# Fitting a nanobody to a DUF6970 domain

The site on this DUF6970 domain-containing protein from Bacteroidota posed a problem of mixed chemistry. Aromatic and aliphatic side chains lay among charged and polar ones, across a helix and neighbouring loops, so a binder had to cover greasy surface without leaving polar groups cut off from water and unpaired. The binder here was a nanobody of 120 residues. Every structure and effect on binding below came from computation, not experiment.

Target sequence: MLLLILQSQSCNKERPVRVPGCIQDKIEAIQQFPKYNPPATVRRYLYRNNYVYLFSSDCCDQFNYVYDKNCAIICAPSGGISGKGDGRCSNFFTVATEETLIWQDTR

Starting nanobody: QVQLVESGGGVVQPGRSLRLSCAASGFTFIILQMGWYRQAPGKQRELVASISSVDGRINYADSVKGRFTISRDNSKNTMYLQMNSLKPEDTAVYYCATLVYGGGGISAYWGQGTQVTVSS

Numbering runs sequentially along each chain and follows no antibody scheme. Each variant was made by a single swap in the best design so far.

## CDR3, from the target's Tyr65 to Phe33

The first swap was tyrosine 101 to asparagine in CDR3, the binder's third antigen-binding loop, where the tyrosine had rested against the target's Tyr65. Predicted binding went up relative to the starting design, and Asn101 was carried forward.

The asparagine only grazed Tyr65. Elsewhere, the binder's Asp55 picked up the target's Cys60, and its Ile106 stopped packing against the target's Lys26. The pairing of aromatic rings was evidently dispensable. A smaller polar residue may have let the loop settle more easily, though the contacts gave no clear reason for the gain.

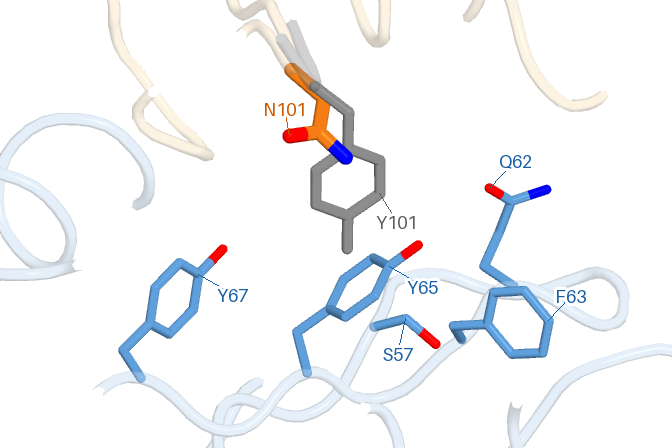
Tyrosine 101 to asparagine, with the old side chain in gray, the new one in orange, and target residues including Gln62, Tyr65 and Tyr67 in blue. Throughout, dashed lines are the polar contacts of just the one model drawn; the text counts only contacts that most of the models share.

Leucine 99 to isoleucine altered a CDR3 residue that lay against the target's Ala29 and Phe33. Predicted binding by this variant trailed that of the best design so far by a wide margin, and Leu99 stayed. The complex could not be modelled with confidence, so there were no new contacts to inspect. Isoleucine is as large as leucine but branches nearer the backbone, which suggested that shape mattered on this hydrophobic patch.

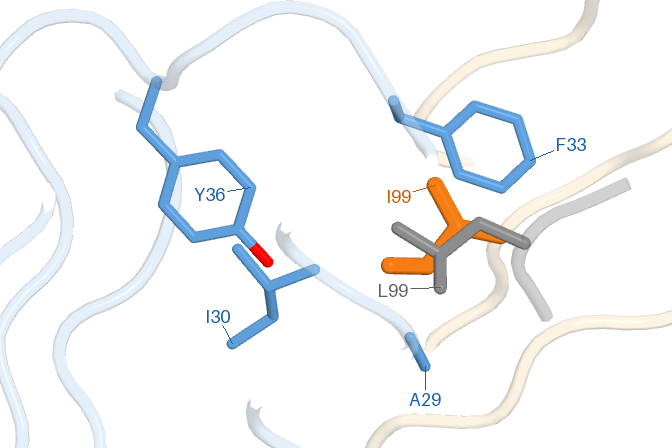
Leucine 99 to isoleucine, beside the target's Ala29, Ile30, Phe33 and Tyr36.

Further along CDR3 came glycine 102 to arginine, at a position with no consistent contact with the target. With arginine introduced, the computed verdict was severe impairment, and the glycine was kept. No reliable arrangement of the complex emerged. The loop may have needed backbone angles that glycine adopts easily, or lacked room for a long charged side chain.

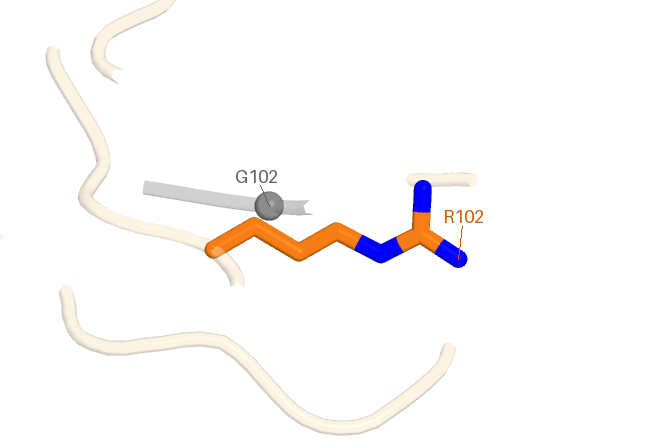
Glycine 102 to arginine, with no target residue near enough to be drawn.

Threonine 98 to tyrosine changed a CDR3 residue that just brushed the target's Phe33. Compared with the best design so far, it was predicted to preserve affinity, and it was not adopted. The tyrosine made no more of Phe33 than the threonine had, so its ring probably pointed away from the interface.

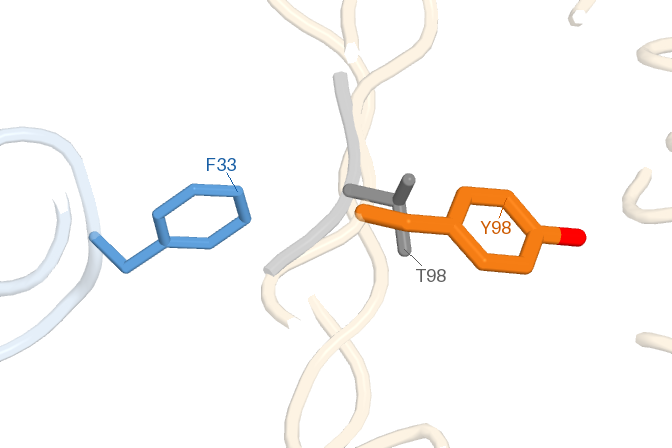
Threonine 98 to tyrosine, near the target's Phe33.

## Across the three binding loops

In CDR2, arginine 57 to phenylalanine replaced a residue that formed a salt bridge with the target's Asp58. Modelled binding fell steeply against the best design so far, and the swap was dropped. This variant could not be placed on the target with any confidence. An uncharged ring cannot pair with a carboxylate as arginine does, which made the missing bridge a likely cause, although the ring's bulk could also have contributed.

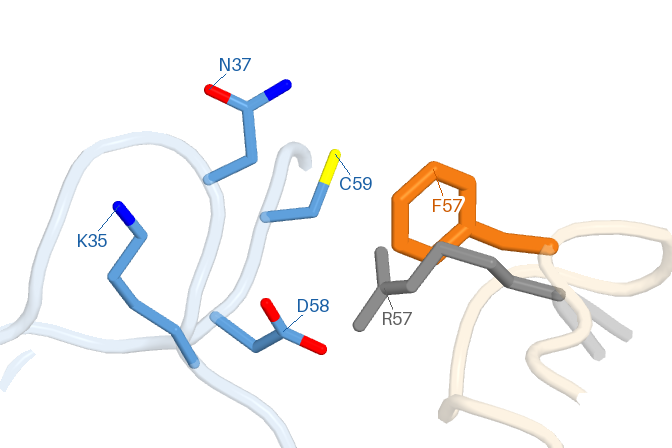
Arginine 57 to phenylalanine, with the target's Lys35, Asn37, Asp58 and Cys59.

Serine 107 to asparagine involved a CDR3 residue in glancing contact with Ala29 on the target's helix. The variant's expected binding resembled that of the best design so far, and Ser107 remained. The asparagine skimmed the target's Lys26 and Ala29, while the binder's Asn59 came away from the target's Pro34. Exchanging small polar residues at the rim apparently mattered little.

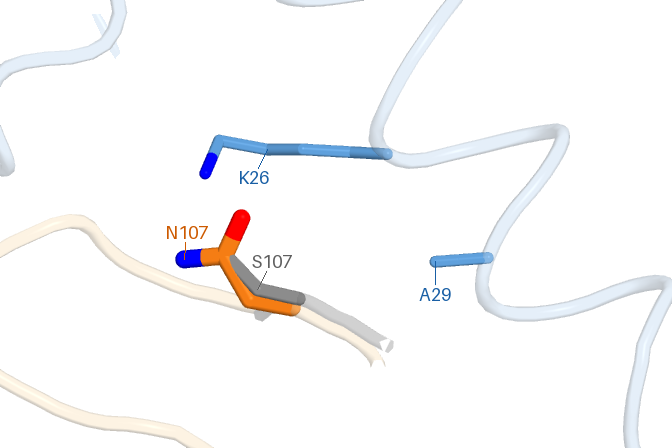
Serine 107 to asparagine, next to the target's Lys26 and Ala29.

In CDR1, leucine 32 to isoleucine changed a residue that had no lasting contact with the target. The predicted verdict for binding was no change, so the leucine stayed. Ile32 came within grazing distance of the target's Tyr36, Asp58 and Gln62, but the binder's Leu47 and Asp55 lost their packing against the target's Pro34 and Cys60, respectively. Small gains and losses may have cancelled.

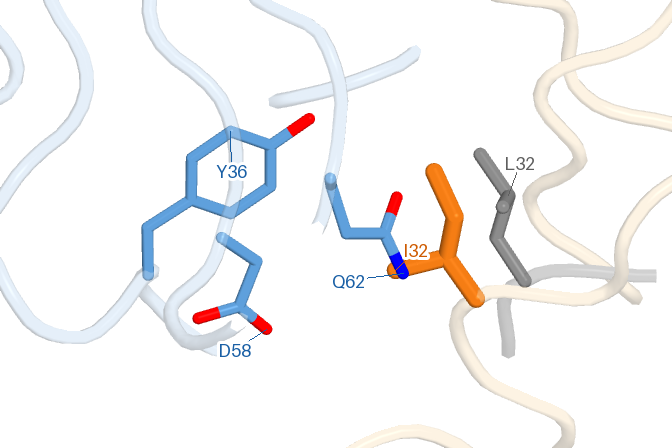
Leucine 32 to isoleucine, with the target's Tyr36, Asp58 and Gln62.

Threonine 98 to isoleucine returned to the CDR3 position at the fringe of the target's Phe33. This swap was predicted to leave affinity about where it stood, and it was not carried forward. The isoleucine itself hardly reached Phe33. The binder's Asn101 settled against the target's Tyr65, and its Ile106 against the target's Phe55, without any evident benefit.

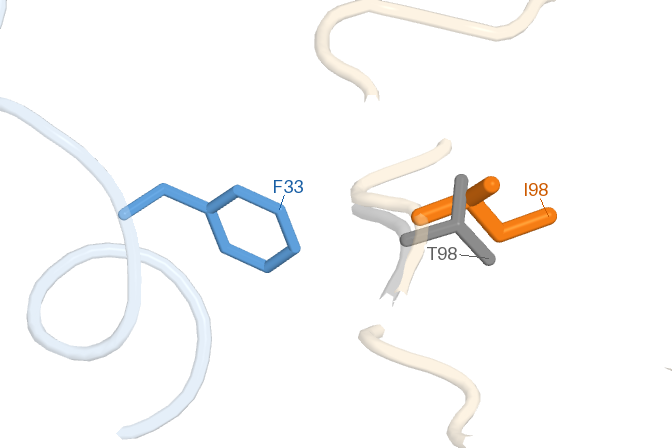
Threonine 98 to isoleucine, beside the target's Phe33.

## CDR2 and CDR3 around the target's cysteines, Pro34 and helix

Valine 54 to glycine removed a CDR2 side chain that had lain against the target's Cys59, Cys60 and Gln62. Computed binding rose over that of the best design so far, and Gly54 joined Asn101 in the design.

The glycine kept only faint contact with those residues, and the binder's Asp55 left Cys60. However, the binder's Ser52 now formed a hydrogen bond to the target's Asp58, and its Asn101 and Ile106 packed against the target's Tyr65 and Phe55. That packing had brought no benefit in the previous variant, so the likelier explanation lay in CDR2, which may have fitted the target's loop better with less bulk and a freer backbone.

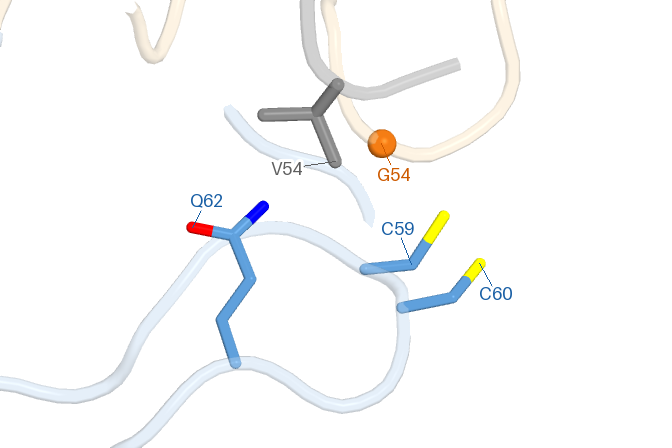
Valine 54 to glycine, facing the target's Cys59, Cys60 and Gln62.

Next was isoleucine 106 to glutamine in CDR3. The isoleucine's side chain had nestled against the target's Ile30 and Phe55, and its backbone had made hydrogen bonds to the target's Lys26 and Tyr67. Predicted binding by the variant fell behind that of the best design so far, and Ile106 was retained.

Glutamine still reached Phe55 and found a hydrogen bond to the target's Tyr36, but it gave up Ile30 and the backbone bonds. Other contacts shifted too: the binder's Gln33 and Asn101 gained hydrogen bonds to the target's Asp58 and Ser57, while its Ser52 lost Asp58 and its Trp110 no longer packed against the target's Gln32. The new polar contacts seemingly did not repay the loss of a hydrophobic anchor.

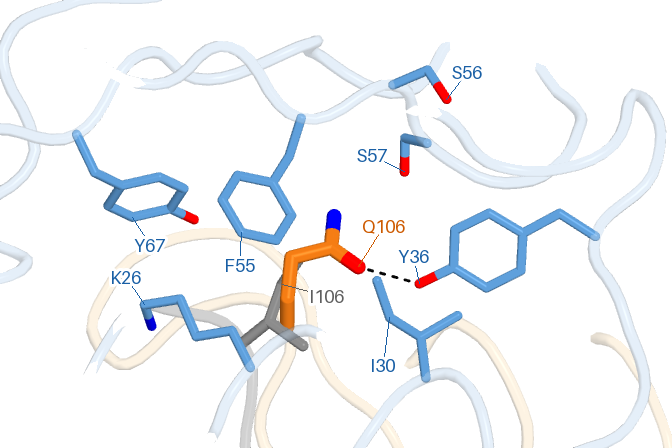
Isoleucine 106 to glutamine, among target residues including Lys26, Ile30, Tyr36, Phe55 and Tyr67.

Serine 50 to glycine trimmed a CDR2 residue that sat against the target's Pro34. With this swap in place, the prediction was for no change in binding, and the serine stayed. Gly50 had no stable contact with the target, and the binder's Asp55 lost the target's Cys59. Perhaps in compensation, the binder's Gln33 bonded to the target's Asp58 and its Ala108 met the target's Phe33.

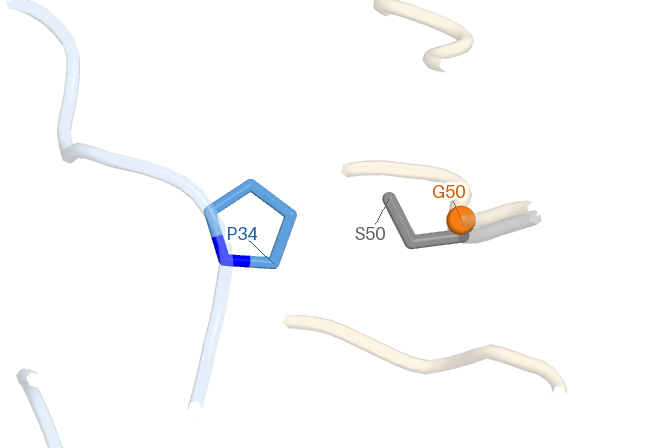
Serine 50 to glycine, by the target's Pro34.

Threonine 98 to phenylalanine put another ring where the CDR3 threonine lightly touched the target's Phe33. Relative to the best design so far, it was expected to maintain affinity, and Thr98 remained. Contact with Phe33 was still marginal, as with tyrosine and isoleucine. The binder's Ser52, Asp55 and Asn59 lost their respective contacts with the target's Asp58, Cys59 and Pro34 at no clear cost, which argued against the Ser52 hydrogen bond alone explaining the gain from Gly54.

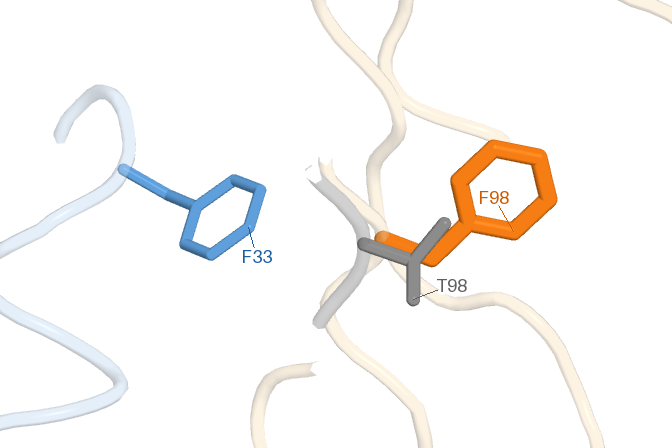
Threonine 98 to phenylalanine, alongside the target's Phe33.

Asparagine 59 to tyrosine enlarged another CDR2 residue resting on the target's Pro34. Predicted binding went down against the best design so far, and the swap was discarded. The tyrosine still lay on Pro34 and nothing changed elsewhere, so the contacts did not explain the loss.

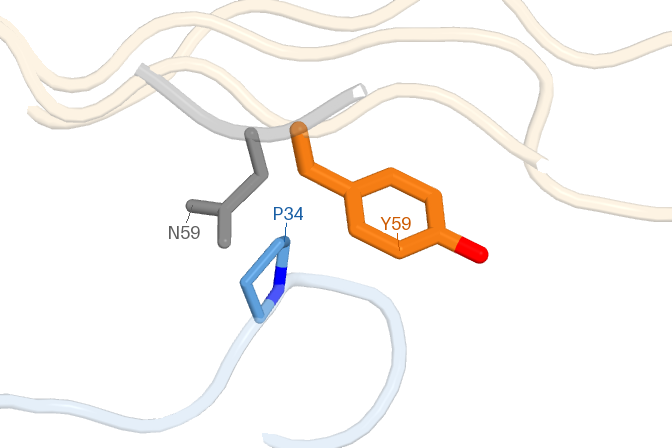
Asparagine 59 to tyrosine, next to the target's Pro34.

Glycine 54 to tyrosine added a side chain where CDR2 passed lightly over the target's Cys59, Cys60 and Gln62. This variant's modelled binding trailed that of the best design so far, and Gly54 was kept. The ring packed against Cys60 and Gln62, but the contacts that the binder's Ser52, Asn101 and Ile106 had gained with glycine disappeared. Both valine and tyrosine touched more of the target here than glycine and fared worse, suggesting that bulk at this spot hindered the fit elsewhere.

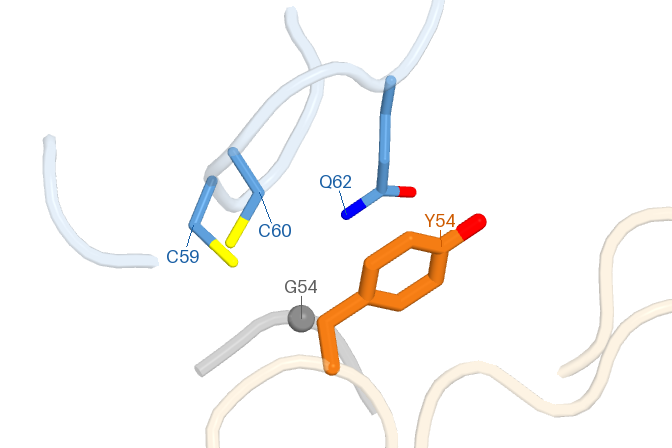
Glycine 54 to tyrosine, with the target's Cys59, Cys60 and Gln62.

## CDR2 opposite the target's Asp58

Arginine 57 to threonine put a short polar residue in place of the salt-bridge partner of the target's Asp58. The computed verdict was a large impairment of binding, and the arginine stayed. Threonine made no persistent contact with the target, and the binder's Asp55 and Asn59 came off the target's Cys59 and Pro34. A hydroxyl presumably offered neither the reach nor the charge required.

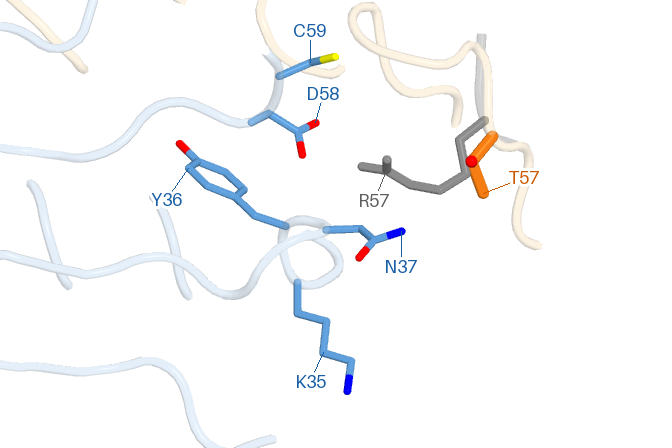
Arginine 57 to threonine, near the target's Lys35, Tyr36, Asn37, Asp58 and Cys59.

Arginine 57 to leucine exchanged the same partner of Asp58 for an aliphatic side chain. Compared with the best design so far, it was predicted to reduce affinity sharply, and it was set aside. Leucine found no regular partner on the target. The binder's Asn59 again lost Pro34, while its Leu32 gained the target's Gln62. Aromatic, polar and aliphatic replacements had all fared badly, pointing to the salt bridge as the feature they lacked.

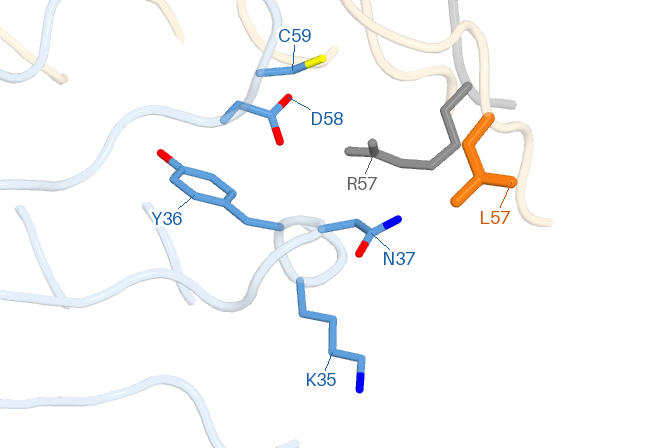
Arginine 57 to leucine, with the target's Lys35, Tyr36, Asn37, Asp58 and Cys59.

## CDR3 and CDR1 near the target's tyrosines

Asparagine 101 to proline changed the CDR3 residue that by now lay against the target's Tyr65. Predicted binding dropped far below that of the best design so far, and Asn101 was retained. Proline held no steady contact with the target, and the binder's Asn59 lost the target's Pro34. Since asparagine had first helped while scarcely touching Tyr65, the likelier trouble was proline's constrained backbone and missing amide hydrogen.

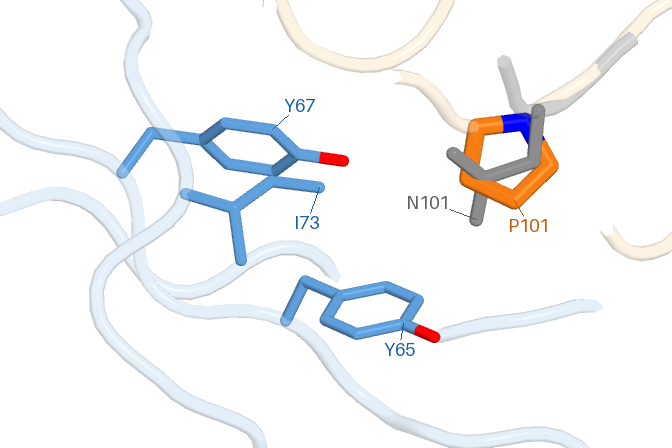
Asparagine 101 to proline, beside the target's Tyr65, Tyr67 and Ile73.

Leucine 32 to isoleucine then came up again, this time in a binder carrying Gly54, where the CDR1 leucine brushed the target's Gln62. The variant's predicted binding surpassed that of the best design so far, and Ile32 was carried forward.

As before, the isoleucine only grazed the target's Tyr36, Asp58 and Gln62. Now, though, the binder's Gln33 gained a hydrogen bond to Asp58, and its Arg57 packed against the target's Asn37. The benefit was probably indirect, through the positioning of nearby residues. The same swap had been neutral alongside Val54, so its value appeared to depend on Gly54.

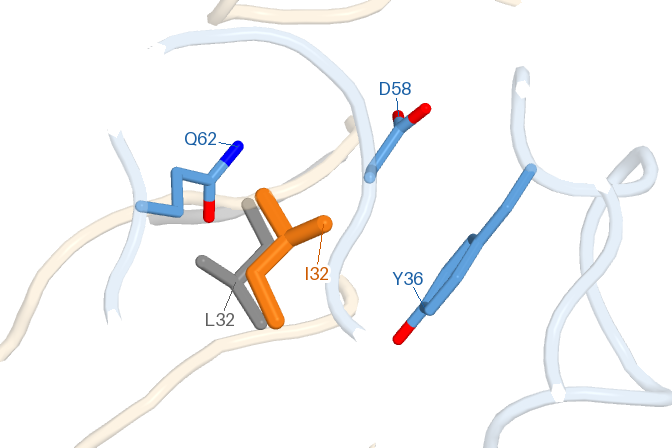
Leucine 32 to isoleucine, near the target's Tyr36, Asp58 and Gln62.

Glycine 105 to arginine altered a CDR3 residue that skirted the target's Lys26, Tyr67 and Ile73. With arginine there, the prediction was severe impairment of binding, and the glycine stayed. Arg105 just reached Lys26. The binder's neighbouring Ile106 now packed against that lysine but lost its backbone hydrogen bonds to Lys26 and Tyr67. The side chain probably pushed the loop out of position, and a positive charge near the lysine may have added repulsion.

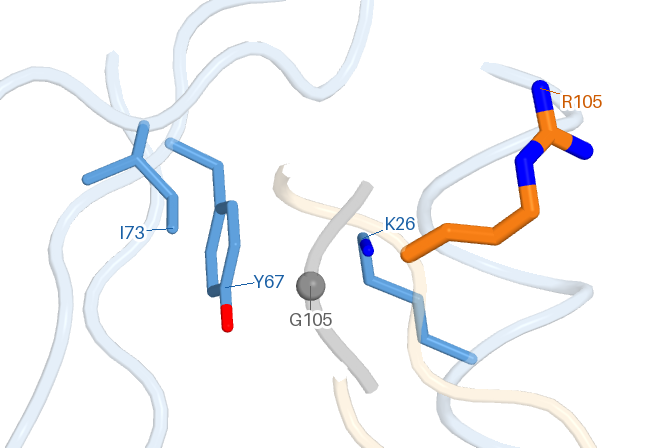
Glycine 105 to arginine, with the target's Lys26, Tyr67 and Ile73.

## The interface as a whole

The best design overall combined tyrosine 101 to asparagine, valine 54 to glycine and leucine 32 to isoleucine. Its predicted binding was far better than that of the starting nanobody, and its interface was modelled with confidence.

Final nanobody: QVQLVESGGGVVQPGRSLRLSCAASGFTFIIIQMGWYRQAPGKQRELVASISSGDGRINYADSVKGRFTISRDNSKNTMYLQMNSLKPEDTAVYYCATLVNGGGGISAYWGQGTQVTVSS

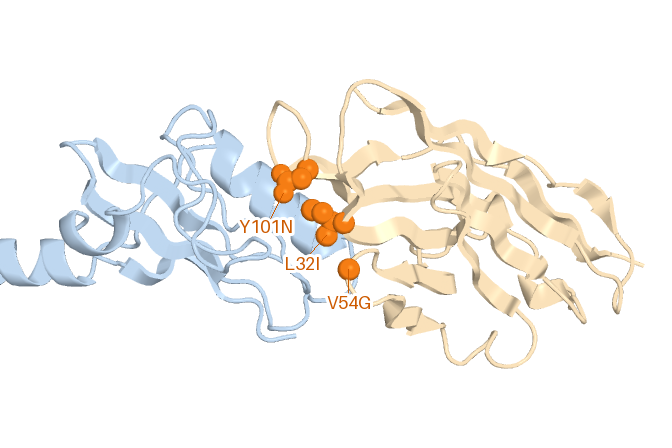
The whole final complex, with the target in pale blue, the binder in pale orange and the side chains that differ from the start as orange spheres.

The predictions favored a binder that met the target's hydrophobic patch with well-fitted aliphatic side chains. In CDR3, Leu99 covered the target's Ala29, Ile30, Phe33 and Tyr36, while Ile106 covered Ile30 and Phe55 and offered its backbone to Lys26 and Tyr67. The target's Asp58 called for a long, positively charged partner, supplied by the binder's Arg57. Around these, the binder's Gln33 bonded to Asp58 and the backbone of Pro34, its Ala97 and Ala108 lined the patch, and its framework Tyr37 and Trp110 held the target's Gln32, though none of these supporting residues was varied.

Between the anchors, the predictions favored small residues in the binder's loops: glycine at 54, 102 and 105, and asparagine at 101. Isoleucine was preferred at 32 once Gly54 was present, and positions 50, 98 and 107 tolerated the swaps tried. The changes to avoid were an uncharged residue at 57, isoleucine at 99, glutamine at 106, tyrosine at 54 or 59, proline at 101, and arginine at 102 or 105.